The target is a protein from Aquitalea, a transcriptional regulator of the AraC family, a group best known for switching genes on or off by binding DNA. The sequence used here may be only one domain of it.

Target sequence: MIFLRTPLLELAGIQATAAGFPKHTHDEYVISANLGGLEEVWLDGRRFEVRPDMLTVYAPGAVQASRSLSGEDWQCLSLYVAPAAFPSYFDCPPPDLPSLLQRPDLAAALRQLAVQDASLREEAIIALLARLPRQGAAAANSASHRGSVLLQRVQQQLLDDLSQPLTLDALAQQAGITPAHLVRSFHQACGLPPLAWQMQQRMAEARRRLRAGEAIIAVALATGFADQAHFSKAFSRFCGMTPGRYRQINF

The site has two characters. One side is greasy: M1, I2 and F3 at the start of the chain, the strand residues G13, I14 and Q15, the loop residue L35, and the strand Q75 to L77. The other side is more polar and charged: a helix and loop running from A114 to R121, which includes V115, Q116 and D117, and a second helix that offers two positive side chains, K233 and R237.

The binder is a nanobody, a single antibody domain that reaches its target mostly through three loops, CDR1, CDR2 and CDR3. Residues are numbered sequentially along the chain, not by an antibody scheme.

Starting nanobody: QVQLQESGGGLVQAGGSLRLSCAASGTITSDDTMGWYRQAPGKERELVAGIGSGNFTLYADSVKGRFTISRDNAKNTVYLQMNSLKPEDTAVYYCAVSKEGGNFGVGDVDYWGQGTQVTVSS

Predicted structure:
């Protein structure tokens, strides 16, 4: 099952048989969290036991194999990351990453991508990649007045046109920072990543317009949705009921 | 158009089992996502279990190992086997369909059933 596919990223749900996978390689990083079971991974001559509270990371070109230790089929979510994603999102070369992480929080974050709004997955993946262990921890940014001014400008830009979705790349370019820096800094300042934050503002505006009695299609277009069907799905996700029900109840 | 009919709900003692069934009318493909969602009083509707393309399954952490989703594509029917039931499983259970390889999130659902009550007494 494919949840996301871009030139830099693929997120897939994988059904594995108990025999697992023979020795193979990938051109991408493969970052995986199992949904259950107990896996044995062979990687570069070493063996690991992998539980669902762990995250596995396979470097590009690493020779890997796996099987079930329980003798049962299992499933995982696998995130494929092109090496070019790191200079693109982080302005850094492709990093060396630990192969096995005892990080229930990161494993849960990877699994949560399966229920994440498709339009918000890229920024959520960038946030996940930023949390992977790195050499030479990034120094805390100077909480500079300049950084605060830039984030206020990004907030205003997101508010100025709720009908026009902006890309992370466009926002980061205009702010003069990397997409990863934008996602992290905005989340620290605002409690949500930029596009997730804008989605909350779009839903608040939609609620206001529906309370005012506006037609659902007009509200959809005013809040950046291509049609009423797409708007109704998003509104139900974020607001807990359909736009039609909401408009009826709050008159 | 898809219409969904749930069955198999009811009252059960803690530690008991129930099997929910949901028959779908209309066109359902193996690429569509079918699932079970629940809503307890005063709570938001939540995913219990979903089954998508390639029979990929996803479970809420609270039901994992106790509940099993399956589907019969020939009958356009999805099942939820609920074992080791707990009082906190008490809710209205909704069958759902998401068309075109939809996500498992509540907001990705295109069609809802009417719901069936499951009550687990202590």
């Amino acid at each position: 099952m494919i949840f996301l596919r871009t030139p830099l990223l693929e997120l897939a749900g994988i059904q594995a048989t108990a025999a697992g996978f023979p020795k193979h390689t990938h051109d991408e990083y493969v970052i995986s969290a199992n949904l259950g079971g107990l896996e044995e991974v062979w990687l570069d001559g070493r063996r690991f036991e992998v539980r669902p509270d762990m995250l596995t990371v396979y470097a590009p070109g690493a020779v890997q194999a796996s099987r079930s230790l329980s003798g049962e089929d299992w499933q995982c979510l696998s995130l494929y990351v092109a090496p070019a994603a790191f200079p693109s999102y982080f302005d850094c070369p492709p990093p060396d990453l630990p192969s096995l992480l005892q990080r229930p929080d990161l494993a849960a974050a990877l699994r949560q991508l399966a229920v994440q709004d498709a339009s918000l997955r890229e920024e959520a993946i960038i946030a996940l990649l930023a949390r992977l262990p790195r050499q030479g921890a990034a120094a805390a940014n100077s909480a500079s007045h300049r950084g605060s001014v830039l984030l206020q400008r990004v907030q205003q830009q997101l508010l100025d046109d709720l009908s026009q979705p902006l890309t992370l790349d466009a926002l980061a370019q205009q702010a003069g920072i990397t997409p990863a820096h934008l996602v992290r800094s905005f989340h620290q300042a605002c409690g949500l990543p930029p596009l997730a934050w804008q989605m909350q503002q779009r839903m608040a505006e939609a609620r206001r317009r529906l309370r005012a009695g506006e037609a659902i299609i007009a509200v959809a277009l005013a809040t950046g949705f291509a049609d009423q069907a797409h708007f109704s799905k998003a509104f139900s996700r974020f607001c807990g009921m359909t736009p039609g029900r909401y408009r009826q109840i709050n008159f | 158009q898809v219409q969904l009919q749930e069955s198999g709900g009811g009252l059960v003692q803690a530690g008991g089992s129930l099997r929910l069934s949901c028959a779908a009318s209309g066109t359902i493909t193996s690429d569509d996502t079918m699932g079970w969602y629940r809503q307890a009083p005063g709570k938001e509707r939540e995913l219990v279990a979903g089954i998508g393309s390639g029979n990929f399954t996803l479970y809420a952490d609270s039901v994992k190992g106790r509940f099993t989703i399956s589907r019969d594509n020939a009958k356009n029917t999805v099942y939820l086997q609920m074992n080791s039931l707990k009082p906190e499983d008490t809710a209205v259970y909704y069958c759902a369909v998401s068309k075109e390889g939809g996500n498992f999130g509540v907001g990705d659902v295109d069609y809802w059933g009417q719901g069936t009550q499951v009550t687990v007494s202590s």

In the starting pose, the binder's CDR2 covers the greasy side. F56 is its centerpiece, lying against M1, F3, G13, I14, L35, Q75 and L77, while S53 touches M1 and T57 hydrogen-bonds to Q75 through both its backbone and its side chain. Just beyond CDR2, the side chain of K64 bonds to the backbone of L35. CDR3 spans the rest: N103 bonds to R121 and to the backbone of A114 and Q116, F104 rests on M1 and F3, and D108 and D110 form salt bridges with R237 and K233.

Nobody has measured binding for any of these designs; the poses and the effects alike are what a structure prediction model computes. Each design below changes the incumbent, meaning the best design so far, and replaces it only if it is predicted to do better.

Change: F56A, in the middle of CDR2. Predicted effect on the binder's hold on the target: much looser. The incumbent stays. F56 fills the greasy patch between M1, I14, L35 and L77, and alanine keeps only a stub of that side chain. The model no longer settles on a confident placement, so there are no new contacts to read. The likely reason is the loss of a large nonpolar surface where the target offers one.

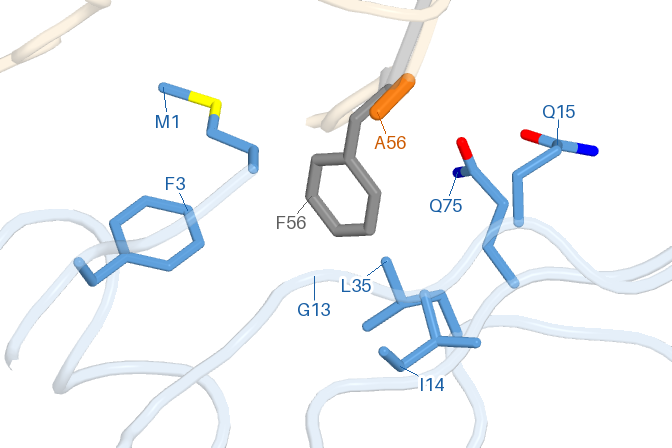
F56A, with the old side chain in gray, the new one in orange and the target's M1, F3, G13, I14, Q15, L35 and Q75 in blue. These views use one predicted model apiece and draw its polar contacts as dashes; the text counts only contacts that most of the models share.

Variant N55S, one position earlier in CDR2, modelled against the target: about the same affinity. It is not carried forward. N55 sits at the edge of the interface, only grazing the target's Q15 and Q75, and S55 does the same. The binder's S53 loses its contact with M1 in the new pose, apparently at little cost. Swapping one small polar side chain for another probably matters little where neither is firmly engaged.

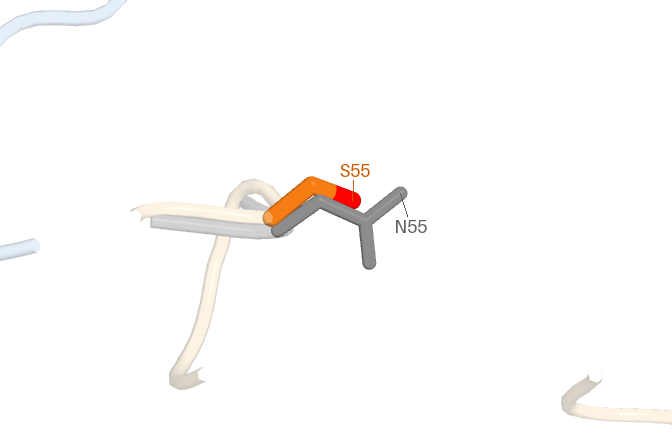
N55S, old side chain gray and new one orange, with no target residue close enough to be drawn.

The G107Q variant, late in CDR3, should bind the target about as well as the incumbent, by the model's estimate. The incumbent is kept. G107 has no side chain and merely brushes K233 and R237; Q107 lies against R237. Elsewhere, the binder's L58 gains contact with L35 and the backbone of F104 bonds to the backbone of A114, but S53 lets go of M1 and K64 comes near R111, another positive charge. The gains and losses may simply offset one another.

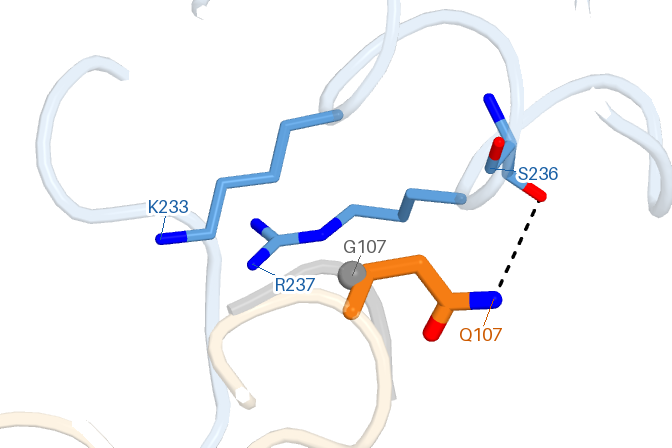
G107Q, old residue gray and new side chain orange, beside the target's K233, S236 and R237.

Bottom line on T57V, in CDR2: predicted binding essentially unaffected. The incumbent stays. T57 holds Q75 twice, once through its backbone and once through its side-chain hydroxyl. Valine is close to threonine in size but has no hydroxyl, so only the backbone bond survives. The inference is that the side-chain bond adds little here, perhaps because the backbone bond already holds this spot.

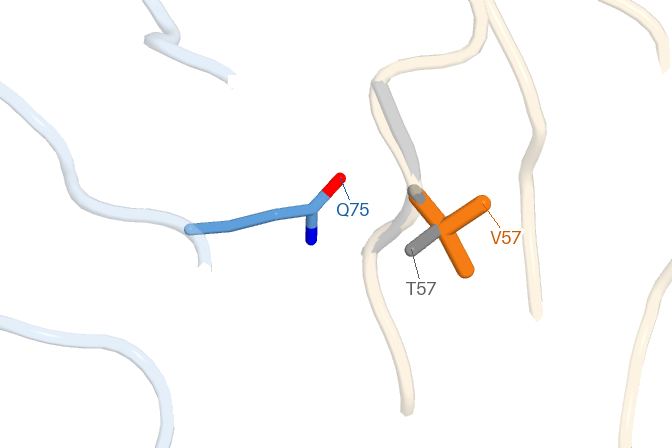
T57V, old side chain gray and new one orange, with the target's Q75.

As a result of G52L, near the start of CDR2, affinity toward the target is predicted to be lost, and by a large margin. The incumbent stays. G52 passes close to M1 with no side chain to place. Leucine is nonpolar, as M1 is, so greasiness alone gives no warning of trouble, yet the model finds no placement it trusts. Bulk is the likelier problem: a branched side chain needs room that glycine does not.

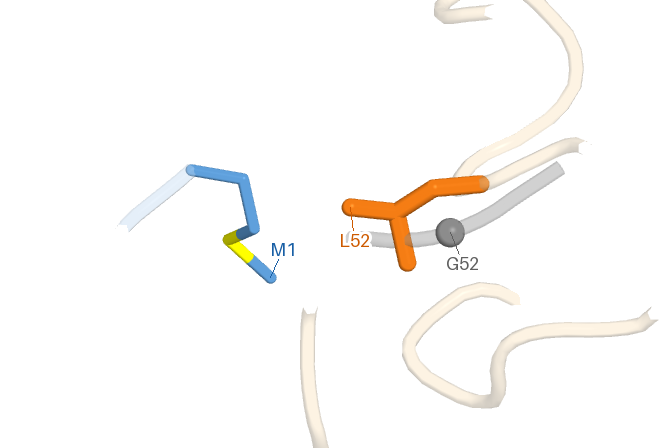
G52L, old residue gray and new side chain orange, near the target's M1.

Change: F104W, in the middle of CDR3. Predicted effect on the binder's hold on the target: tighter. This design becomes the incumbent, and W104 is carried forward. F104 rests on M1 and F3, and W104 covers the same two residues with a larger aromatic surface, which is a plausible reason for the gain. The surroundings shift too. T33 now touches M1, L47 reaches V115 and L58 reaches L35, while S53 loses M1, N103 loses its bond to the backbone of Q116, and D108 gives up its salt bridge with R237. The prediction therefore improves even though some polar contacts disappear.

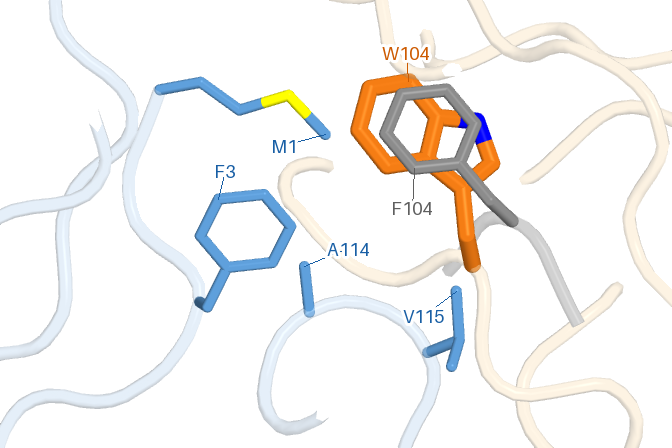
F104W, old side chain gray and new one orange, with the target's M1, F3, A114 and V115.

Variant G107Q, now tried on the incumbent that carries W104, modelled against the target: a large loss in affinity. The incumbent stays. As before, Q107 lies against R237. This time, though, L47 loses V115, and D108 loses its bond to the backbone of A118 while also moving away from the like charge of D117. The same mutation was close to neutral on the starting design, so its effect depends on the rest of the loop. A longer side chain may disturb an arrangement that W104 has helped to set up.

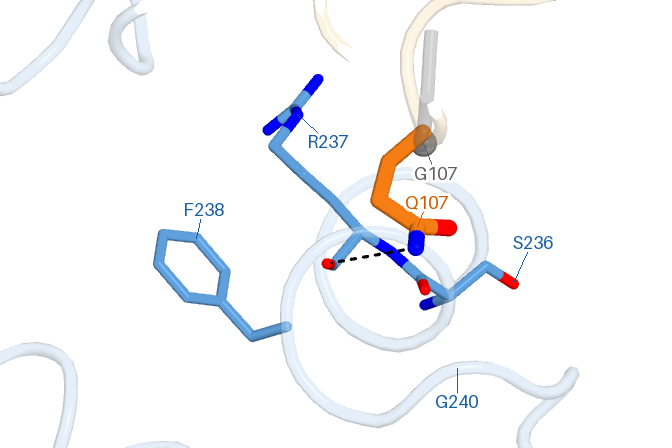
G107Q on the W104 background, old residue gray and new side chain orange, with the target's S236, R237, F238 and G240.

The G101V variant, early in CDR3, should bind the target less tightly than the incumbent, according to the prediction. It is set aside. G101 makes no steady contact with the target, whereas V101 gains one with I2, nonpolar against nonpolar. The backbone of the neighboring G102 also picks up a hydrogen bond to R121. On paper these are improvements, so the contacts do not explain the result.

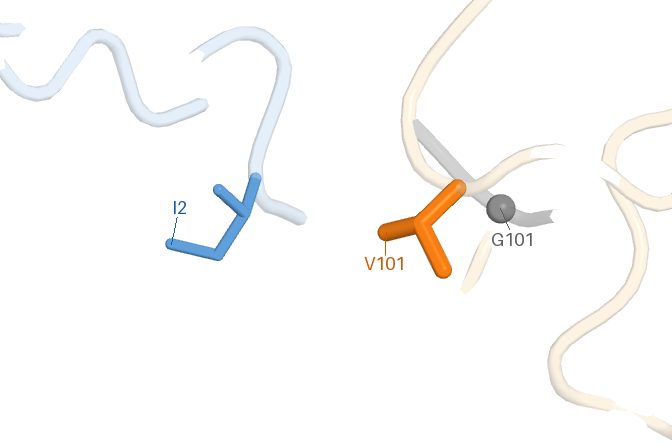
G101V, old residue gray and new side chain orange, with the target's I2.

Bottom line on N103G, in CDR3: improved binding, as modelled. This design is the new incumbent, and G103 joins W104. In the previous incumbent, the side chain of N103 bonds to R121. Glycine cannot do that, and it only skims M1, F3, A114 and R121. In exchange, the backbone of G102 bonds to R121, and the backbone of W104 bonds to that of A114. The smaller residue may let the loop lie in a way that allows its backbone to do the work.

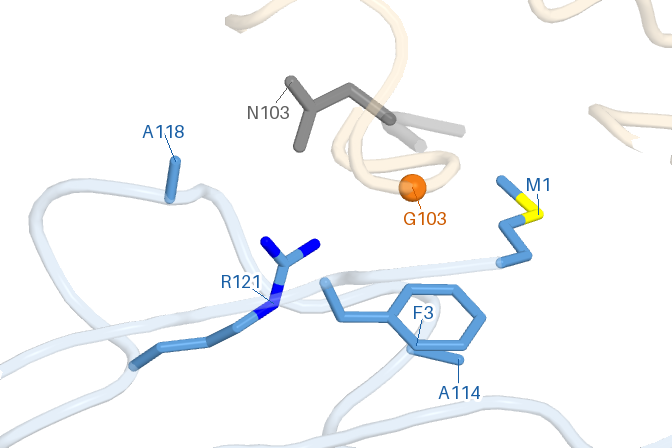
N103G, old side chain gray and new residue orange, with the target's M1, F3, A114, A118 and R121.

As a result of G105D, next to W104, affinity toward the target is predicted to be lost, and heavily. The incumbent stays. G105 runs close to the stretch from A114 to D117. D105 makes plenty of contacts of its own, including a salt bridge with R237 and a side-chain bond to the backbone of D117, but it also sets a negative charge beside the negative D117. Meanwhile G107 loses its backbone bond to D117, and L47 loses V115. A side chain here probably costs the loop more than its new contacts return.

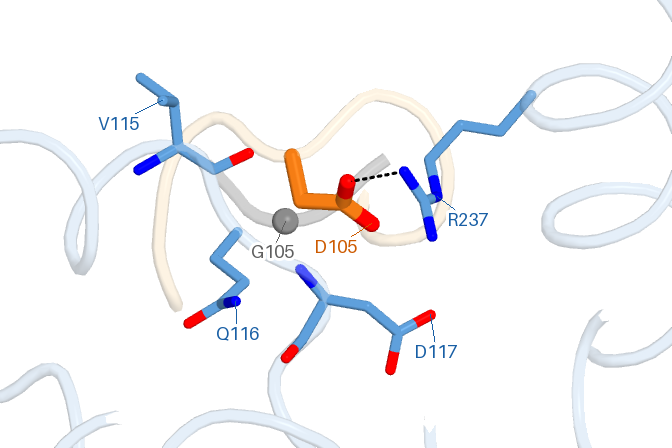
G105D, old residue gray and new side chain orange, with the target's V115, Q116, D117 and R237.

Change: V106Q, in CDR3. Predicted effect on the binder's hold on the target: tighter. Q106 is carried forward with W104 and G103 in a new incumbent. V106 lies against R237 and bonds to D117 through its backbone. Q106 keeps the contact with R237 but not the backbone bond. A polar side chain is plausibly a better neighbor than a greasy one for a charged arginine, and that may outweigh the lost bond.

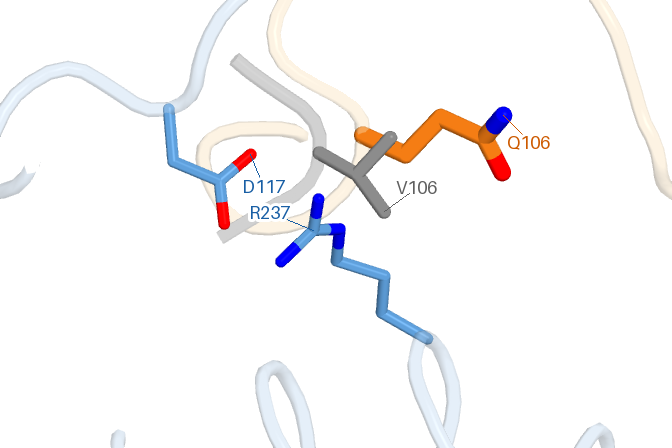
V106Q, old side chain gray and new one orange, with the target's D117 and R237.

Variant L58R, at the end of CDR2, modelled against the target: a large loss in affinity. The incumbent stays. L58 rests on L35, leucine against leucine. Arginine is longer and positively charged, and the model reaches no confident pose with it. A charge is a poor match for a nonpolar neighbor, which is the simplest reading.

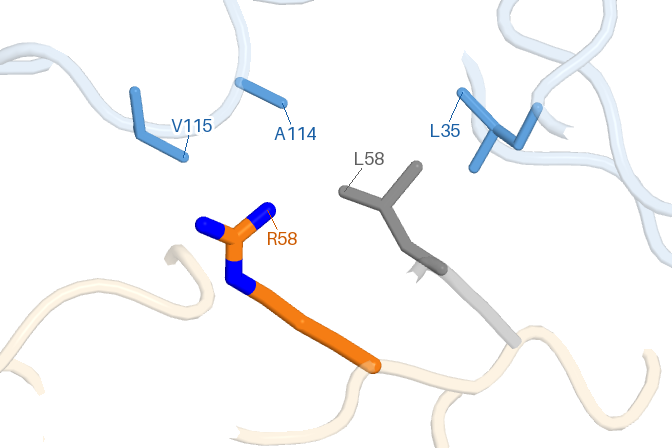
L58R, old side chain gray and new one orange, with the target's L35, A114 and V115.

The G105A variant should bind the target far less tightly than the incumbent, if the prediction holds. It is not kept. Alanine adds a single methyl group, and residue 105 still only skims A114 to D117. Yet G107 loses its backbone bond to D117, and D108 loses its bond to the backbone of A118 as it moves away from D117. Since aspartate also fares badly here, the spot may be too tight for any side chain.

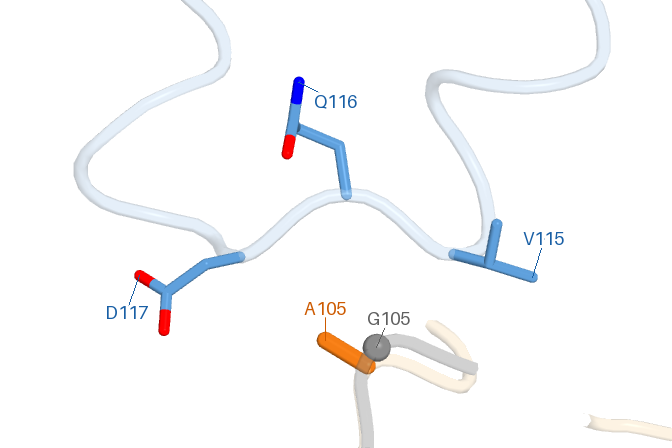
G105A, old residue gray and new side chain orange, with the target's V115, Q116 and D117.

Bottom line on F56Y, in CDR2: much poorer binding, as predicted. The incumbent stays. Tyrosine keeps the aromatic ring of F56 and adds one hydroxyl, but the model loses its confident pose. The target's M1, F3, I14, L35 and L77 make this a largely nonpolar pocket, so a polar group is probably unwelcome in it.

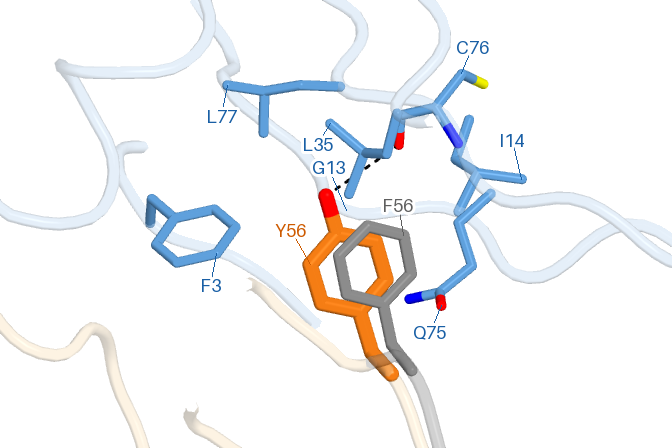
F56Y, old side chain gray and new one orange, with the target's F3, G13, I14, L35, Q75, C76 and L77.

As a result of G103E, in CDR3, affinity toward the target is predicted to be lost, again by a wide margin. The incumbent stays. A negative side chain near the positive R121 might look promising, but no confident pose emerges. Charge pairing evidently does not rescue it; size may be the obstacle, since glycine does better than asparagine at this position.

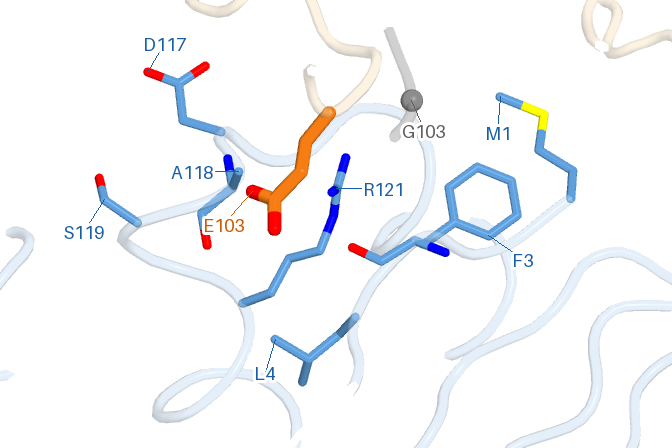
G103E laid onto the earlier design's pose, old residue gray and new side chain orange, with the target's M1, F3, L4, D117, A118, S119 and R121.

Change: G52L, now on the incumbent that carries G103, W104 and Q106. Predicted effect on the binder's hold on the target: much looser. The incumbent stays. As on the starting design, leucine replaces a glycine that skims M1, and the model again loses a confident pose. The improved CDR3 does not make room for it, which fits the idea that bulk is the problem.

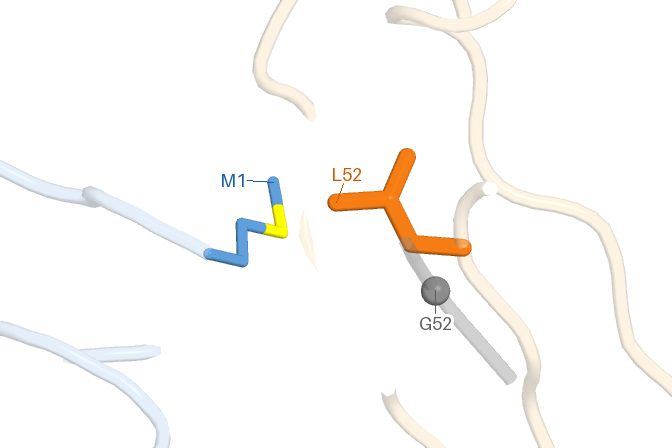
G52L on the later background, old residue gray and new side chain orange, near the target's M1.

The best design overall is therefore the starting nanobody with F104W, N103G and V106Q. It is predicted to bind far better than the start, in a pose the model is confident about.

Final nanobody: QVQLQESGGGLVQAGGSLRLSCAASGTITSDDTMGWYRQAPGKERELVAGIGSGNFTLYADSVKGRFTISRDNAKNTVYLQMNSLKPEDTAVYYCAVSKEGGGWGQGDVDYWGQGTQVTVSS

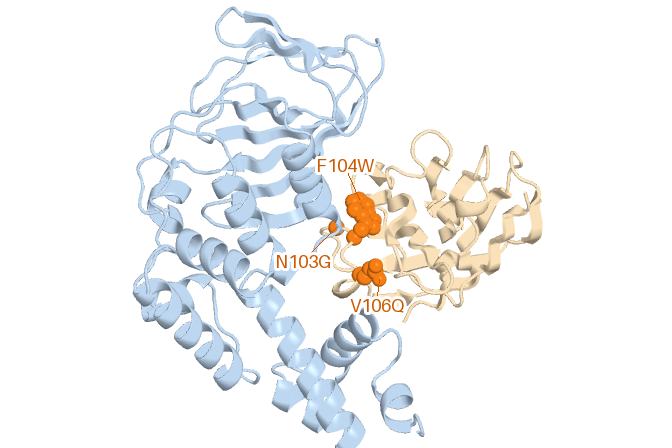
The whole final complex, target in pale blue and binder in pale orange, with the side chains that differ from the start shown as orange spheres.

What does this target want from a binder? On the greasy side, the predictions favor a large, purely nonpolar aromatic at 56: cutting it back to alanine or adding a hydroxyl both cost heavily. They favor leucine over arginine at 58, against L35. Tryptophan at 104 is preferred to phenylalanine over M1 and F3. At 57, the backbone bond to Q75 seems to be enough, since valine does about as well as threonine, and 55 tolerates asparagine or serine.

On the polar side, the predictions favor a compact CDR3 that works largely through its backbone. Glycine is preferred at 103 and 105, and also at 101, though there the contacts give no reason. Glycine at 107 is the safer choice once W104 is present; on the starting design, glutamine was nearly neutral. At 106, glutamine suits R237 better than valine. D110 keeps its salt bridge with K233 in the final pose, but no design tests it, so its importance remains open.

The things to avoid follow from this: polar or charged groups in the greasy patch, bulk at glycine 52, and side chains at 105, even small ones. The broader lesson is that a new contact is not automatically a gain. G105D and G101V both add contacts and are predicted to bind worse, so it pays to ask what the rest of the loop gives up.